The only tryptophan of the target, a helix-turn-helix transcriptional regulator from an unclassified Methylobacterium, sat in a loop between helices, where an antibody Fv met it. All structures and effects described here came from computational prediction and may not reflect real binding.

Target: MITPAQCRAARALLDWSREQLATAARIGLRTLVDFERGARDPHHATLEAIERALGEAGVTTDLSKGNGLGVRLIGVDPALQEHVE

Starting design: VH: EVQLQESGPSLVKPSQTLSLTCSVTGDSVSEHSWSWIRKFPGNKLEYMGYIDDEGSTNYHPSLKSRISITRDTSKNQYYLQLNSVTTEDTATYYCARLVSGYWGQGTSVTVSS VL: DIVLTQSPATLSVTPGDSVSLSCRASQSIGRILHWYQQKSHESPRLLIKYVTDLESGIPSRFSGSGSGTDFTLSINSVETEDFGMYFCQQDRGKPWTFGGGTKLEIK

This is the structural model for those sequences.
């Protein structure tokens, strides 16, 4: 499931405010703020809503090629990208 | 319930600074993200920028050198400043809560000598 | 910039007709597309978020469809209060942009 750090990184890839993500996920802004700050462990359904909204916007936390906790824009082939250390 | 109202001058001279206030009732400015949008003559709409729930700003690239969006959470208001205006800044200006149906009624601003 | 092209520019109809308004994006925006209505001397009214999500208080005769680059706003059985301007808007990529609008007018 998505972590707070992955969520912040995903918003950065989209250049989205917390308001945009909360609205897309149909969750309260306070709920998202508390999750990103690590202040509360949200329900599984809240995490799924966040992941769905990010996926619909073109960002995935599903890094099936490895066990990393990163995020990736959908449609960019990572095999052709230069790796940054 | 949630209401936004723009206020400020309707006429500004070229090279001056346009300053607008958005007064918010029924909601807290500190709890959401708030934007400025303008509509030019000819029905063209432009997102100018926003201020987020933590006070960080994001601006349209073409305005970045002359725009400032700020807030005063104690007055429950947020503000637009647009420096060095020209006649091309003549528009109706709206304040709005980000990604929502909560918009002000709009205020018409003419930039003219 | 992501350009949103709306067509037709003007659509003349009789109340009771059903209509479709087109919005095309210059690059894929997924489902990050919203629809607004604006009547004369009023602020824009949000109708639909994220292609299909009808805002509270908006009549069910309004609906949206599409993804990627091609989007449609549909009005089933136009009513007299529906005449005015319609804009699509994206916030997938900055700068955020609006379409040029479609004017829905009485025939």
């Amino acid at each position: 499931m998505i972590t707070p750090a992955q969520c912040r990184a995903a918003r950065a890839l989209l250049d989205w405010s917390r308001e945009q993500l909360a609205t897309a996920a149909r969750i309260g802004l306070r709920t998202l703020v508390d999750f990103e700050r690590g202040a509360r462990d949200p329900h599984h359904a809240t995490l799924e809503a966040i992941e769905r909204a990010l996926g619909e916007a073109g960002v995935t936390t599903d890094l099936s090629k490895g066990n990393g906790l990163g995020v990736r824009l959908i449609g960019v082939d990572p095999a052709l990208q230069e790796h940054v250390e | 319930e949630v209401q936004l109202q723009e206020s400020g001058p309707s006429l500004v001279k070229p090279s001056q600074t346009l300053s607008l206030t958005c007064s918010v009732t029924g909601d807290s400015v500190s709890e959401h993200s708030w934007s400025w949008i303008r509509k030019f003559p000819g029905n063209k709409l432009e997102y100018m920028g926003y201020i987020d729930d933590e006070g960080s700003t994001n601006y349209h690239p073409s305005l970045k050198s002359r725009i400032s969006i700020t807030r005063d959470t104690s007055k429950n208001q947020y503000y637009l400043q647009l420096n060095s205006v020209t006649t091309e800044d003549t528009a109706t200006y709206y304040c709005a809560r980000l990604v929502s149906g909560y918009w002000g009624q709009g205020t018409s601003v003419t930039v003219s000598s | 910039d992501i350009v949103l092209t709306q067509s037709p520019a003007t659509l003349s109809v009789t109340p009771g007709d059903s209509v479709s308004l087109s919005c095309r994006a210059s690059q894929s925006i997924g489902r990050i597309l919203h629809w607004y209505q604006q009547k004369s001397h009023e602020s824009p009214r949000l109708l639909i978020k994220y292609v299909t999500d009808l805002e509270s208080g908006i009549p069910s005769r309004f609906s949206g469809s599409g993804s990627g680059t091609d989007f449609t706003l549909s009005i089933n059985s136009v009513e007299t209060e529906d005449f005015g301007m319609y804009f699509c808007q994206q916030d997938r990529g900055k700068p955020w942009t609006f379409g040029g609008g479609t004017k829905l007018e009485i025939k």

Numbering runs sequentially along each chain rather than by an antibody scheme. Binder residues are marked VH or VL, and unmarked residues, such as that tryptophan, W16, are the target's.

## Candidate 1: VH 31, 98 and 99

The first candidate changed VH E to D at position 31, L to Y at 98 and V to M at 99. VH E31, in CDR-H1, had formed a salt bridge with R30; in CDR-H3, VH L98 had rested against E19, and VH V99 against Q20 and T23. The variant was predicted to bind the target better, and became the working design.

VH Y98 spanned E19 and Q20, VH M99 kept T23, and VH D31 gave up the salt bridge. Broader packing may have helped, but no single substitution could be credited.

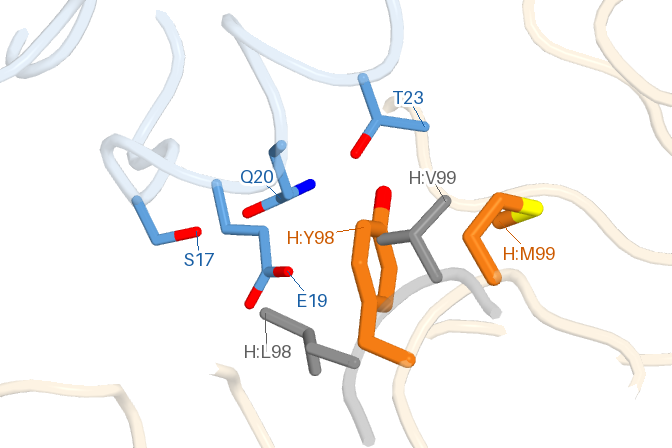
VH L to Y at 98 and V to M at 99 near E19, Q20 and T23, with old side chains gray, new ones orange and target residues blue. Each close-up shows one of several predicted models, with close polar atoms joined by dashes; only those that persist from model to model count as bonds in the text.

## Candidate 2: VL 30

In CDR-L1, a residue that only grazed E56 was changed from G to A at position 30. The predicted result was a loss of binding.

The methyl group found no new partner, and VL Y50, VL D91 and VL R92 each lost a hydrogen bond, perhaps through a small displacement.

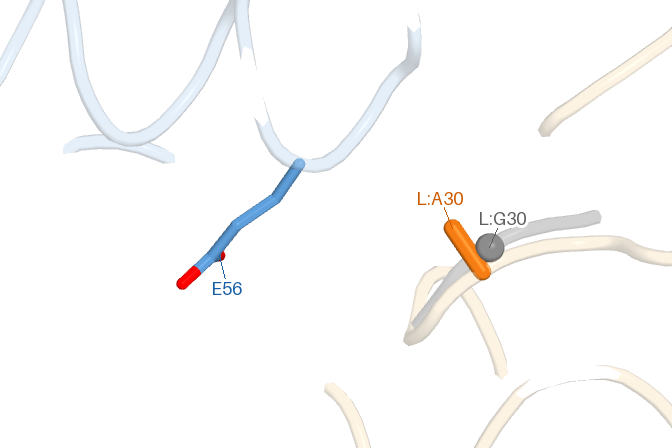
VL G to A at 30 beside E56.

## Candidate 3: VL 30

The same glycine beside E56 was next changed from G to W at VL position 30. All told, this variant was predicted to bind far more strongly, and it became the working design.

The pose shifted, and the indole lay against A57, G58, I74, V76, D77 and P78. Covering this largely nonpolar patch probably outweighed the hydrogen bonds lost in CDR-L3.

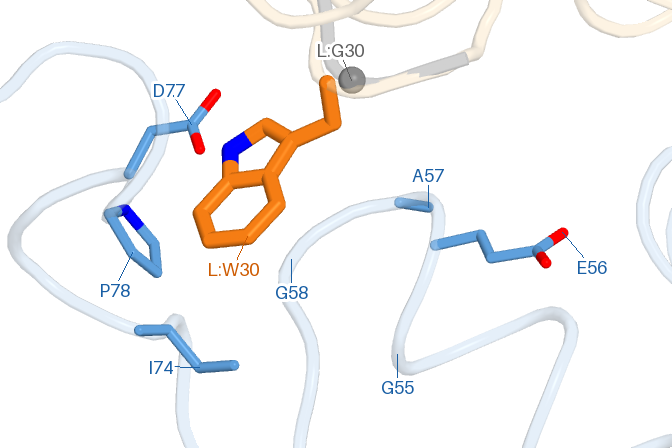
VL G to W at 30 among A57, G58, I74, D77 and P78.

## Candidate 4: VL 30

The residue covering that patch was changed from W to L at VL position 30. Relative to the working design, this greatly weakened the modelled association.

Leucine reached only A57, and VL S28 lost its hydrogen bond to D77. Hydrophobicity alone seemed insufficient without the breadth of the indole.

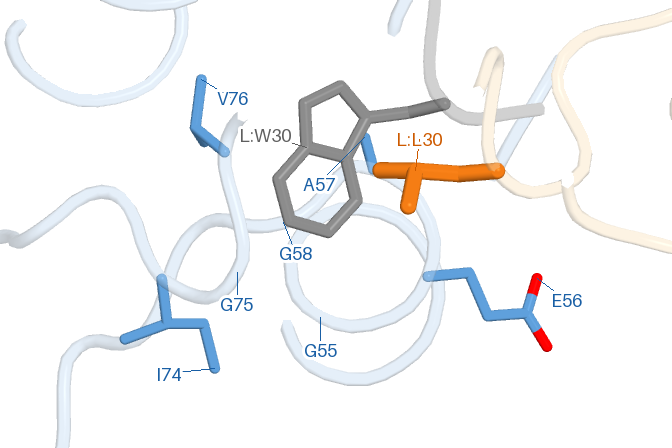
VL W to L at 30 near A57, G58, I74 and V76.

## Candidate 5: VH 32 and VL 96

This candidate paired H to N at VH position 32 with W to Q at VL position 96. The histidine had hydrogen-bonded to E19, and the CDR-L3 tryptophan had packed against Q20. The predicted interaction was severely undermined.

VH N32 touched E19 without bonding, and VL Q96 scarcely reached Q20. Either loss could have been responsible.

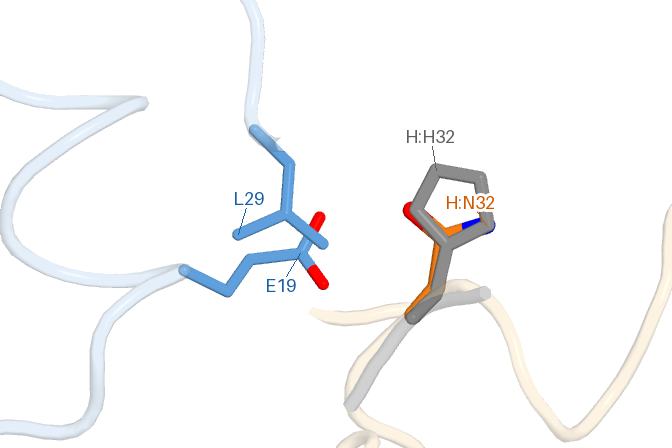
VH H to N at 32 near E19 and L29.

## Candidate 6: VH 31

An aspartate that merely brushed L29 was changed from D to N at VH position 31. The variant was expected to bind about equally well and was not kept.

Asparagine was just as peripheral, suggesting that charge mattered little here.

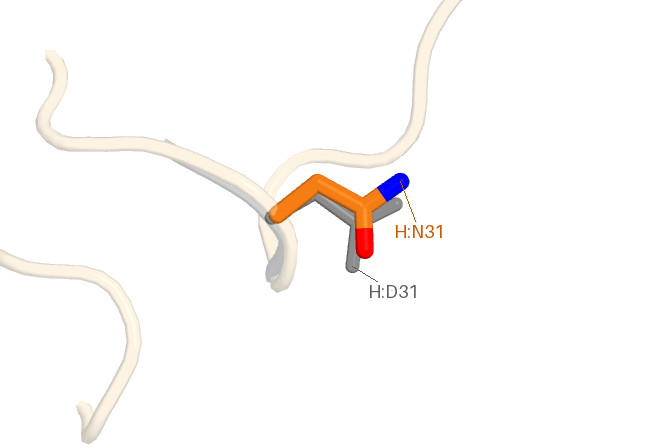
VH D to N at 31, with no target residue close enough to draw.

## Candidate 7: VH 33, VL 28 and VL 30

The substitutions were S to R at VH position 33, S to W at VL position 28 and W to L at VL position 30. The serines had hydrogen-bonded to E19 and D77 respectively, and the tryptophan had covered the nonpolar patch. A large loss of binding was predicted.

No reliable pose emerged. The leucine had already been costly alone, so the other substitutions could not be judged.

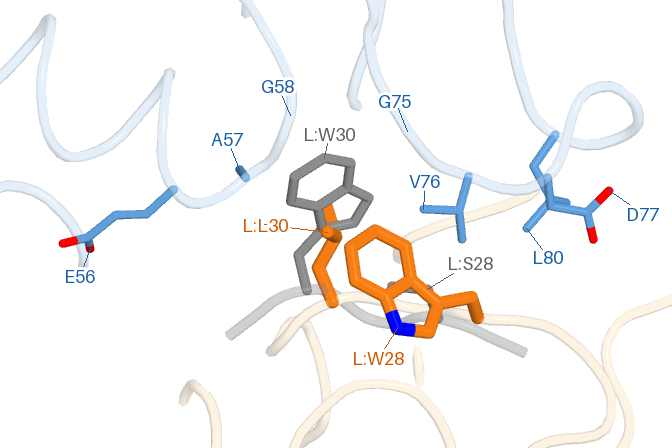
VL W to L at 30 and S to W at 28 near A57, V76, D77 and L80.

## Candidate 8: VH 33 and 58

Tyrosines entered VH through S to Y at position 33 and N to Y at position 58. The serine had held E19 with two kinds of hydrogen bond, and the CDR-H2 asparagine had bonded to D15. Overall, the variant was expected to bind far more weakly.

VH Y33 reached S17 but kept only the backbone bond to E19, VH Y58 made no lasting contact, and VH Y50 lost S17. The rings may have crowded a site suited to small polar groups.

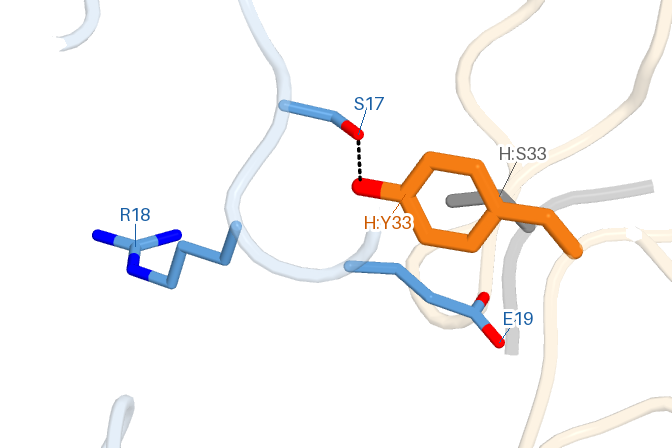
VH S to Y at 33 beside S17, R18 and E19.

## Candidate 9: VL 50 and 53

CDR-L2 received Y to F at position 50 and D to H at position 53. The tyrosine had lain against T23 and A24, and the aspartate had formed a salt bridge with R26. The modelled association was essentially unaltered, and the working design stood.

VL F50 preserved the packing, and VL H53 leaned on R26. Neither the hydroxyl nor the salt bridge appeared essential.

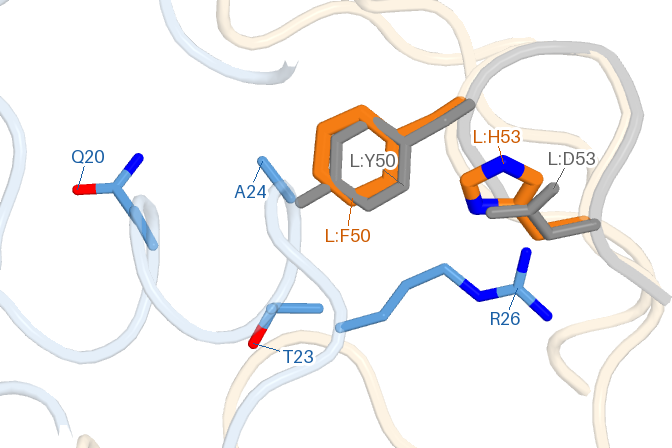
VL Y to F at 50 and D to H at 53 near T23, A24 and R26.

## Candidate 10: VH 50, VH 98 and VL 53

This candidate combined Y to S at VH positions 50 and 98 with D to Y at VL position 53. VH Y50 had bonded to S17 and Q20, VH Y98 had packed on E19 and Q20, and VL D53 had paired with R26. In the prediction, the interaction was undermined.

Both serines largely lost touch with the target, while VL Y53 rested against R26. VH S33 also lost a hydrogen bond to E19, which may have contributed.

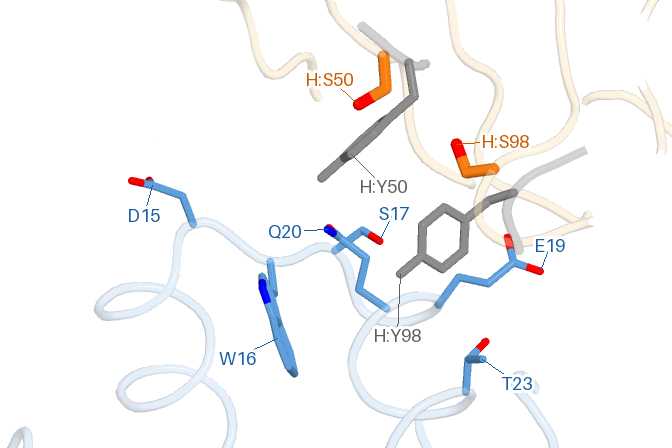
VH Y to S at 50 and 98 near S17, E19 and Q20.

## Candidate 11: VH 31, VL 32 and VL 50

Here the substitutions were D to I at VH position 31, I to A at VL position 32 and Y to I at VL position 50. The old residues had, respectively, brushed L29, packed against W16 and A57, and covered T23 and A24. The variant was predicted to bind much worse.

The pose moved, VL A32 made no stable contact and VL I50 kept only T23. Thinner VL packing was a plausible cause.

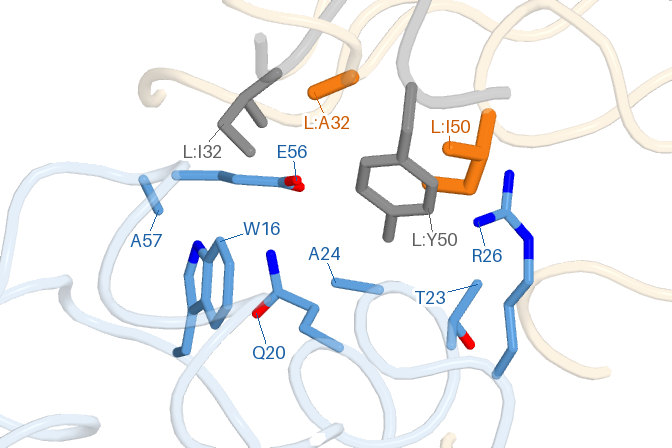
VL Y to I at 50 and I to A at 32 near W16, T23, A24 and A57.

## Candidate 12: VH 53 and VL 32

D to L at VH position 53 accompanied I to K at VL position 32. The CDR-H2 aspartate had touched L29, and the isoleucine W16 and A57. The expected result was a severe loss of binding.

The complex could not be placed confidently. A charge against nonpolar W16 and A57 may have been costly, though the VH substitution could also have mattered.

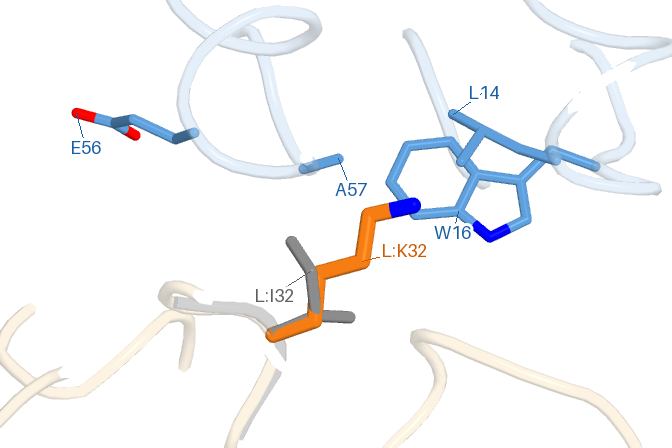
VL I to K at 32, laid onto the working design's pose, near L14, W16 and A57.

## Candidate 13: VL 31

The substitution was R to S at VL position 31, where arginine had packed against E56 and shared a backbone hydrogen bond with it. On balance, the variant was predicted to bind more weakly.

The backbone bond survived but the packing did not, suggesting that the long, positive side chain had been useful beside the glutamate.

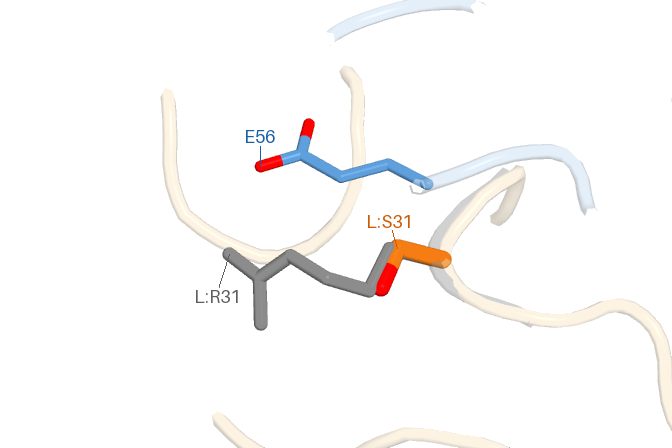
VL R to S at 31 beside E56.

## Candidate 14: VH 50 and 98

VH took Y to M at position 50 and Y to G at position 98, replacing the rings that had engaged S17, E19 and Q20. Relative to the working design, this strengthened the modelled association, and both substitutions were kept.

The new residues made only glancing contact, VH M99 moved from T23 to Q20, and VL K94 lost its salt bridge with D15. The contacts did not explain the gain, but the tyrosines were evidently dispensable.

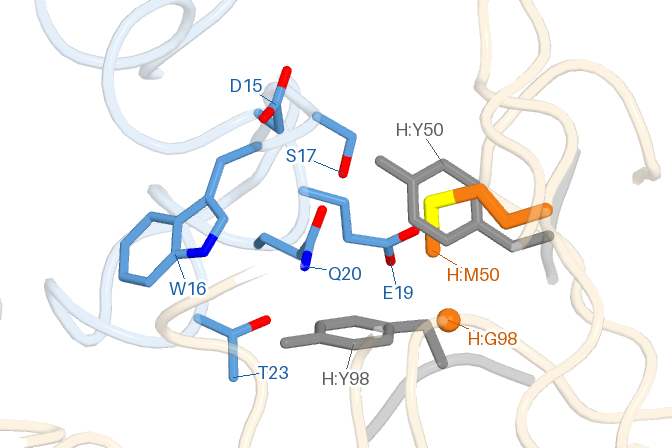
VH Y to M at 50 and Y to G at 98 near S17, E19 and Q20.

## Candidate 15: VH 33, VL 50 and VL 96

The substitutions were S to H at VH position 33, Y to T at VL position 50 and W to H at VL position 96. The old residues had bonded to E19, covered T23 and A24, and packed against D15 and Q20, respectively. The computed interaction was badly undermined.

VH H33 gained S17 and Q20 but retained only the backbone bond to E19, while both VL residues lost their packing. Any of these changes might have contributed.

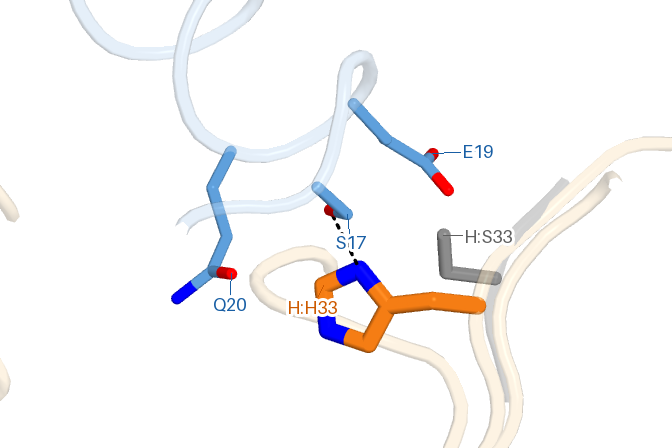
VH S to H at 33 beside S17, E19 and Q20.

## What the target asked of a binder

Candidate 14 was the best overall, with a confidently modelled interface and far better predicted binding than the start. It differed from the starting design in carrying VH D31, M50, G98 and M99, and VL W30.

Final design: VH: EVQLQESGPSLVKPSQTLSLTCSVTGDSVSDHSWSWIRKFPGNKLEYMGMIDDEGSTNYHPSLKSRISITRDTSKNQYYLQLNSVTTEDTATYYCARGMSGYWGQGTSVTVSS VL: DIVLTQSPATLSVTPGDSVSLSCRASQSIWRILHWYQQKSHESPRLLIKYVTDLESGIPSRFSGSGSGTDFTLSINSVETEDFGMYFCQQDRGKPWTFGGGTKLEIK

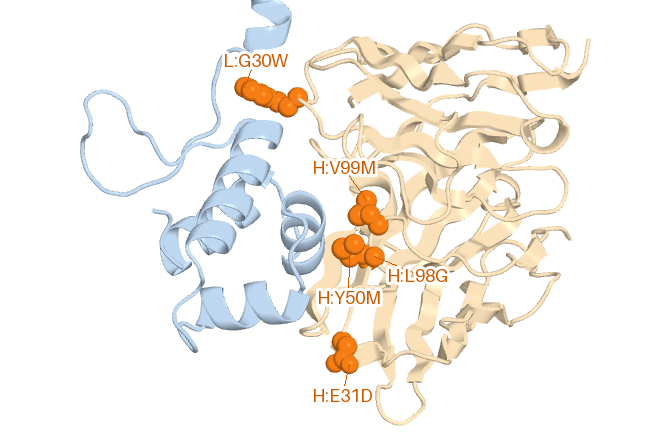
The whole final complex, target pale blue and binder pale orange, with side chains that differ from the start as orange spheres.

The predictions most clearly favored a broad aromatic side chain at VL 30, covering A57, G58, I74, V76 and P78, and preferred arginine to serine at VL 31, beside E56. Combined substitutions suggested, less directly, keeping nonpolar VL I32 against W16, an aromatic ring at VL 50 over T23 and A24, and VL W96 against Q20. They also favored hydrogen bonds from VH H32 and the small VH S33 to E19, and from VH N58 to D15. VH D53 and VH E54 paired with R18 in the final model, though neither was tested alone.

Charge seemed optional at VH 31 and VL 53, and VH 50 and 98 needed no rings. The predictions argued against a smaller side chain at VL 30 and, more tentatively, against bulk at VH 33, charge at VL 32 and reduced packing at VL 32, 50 or 96.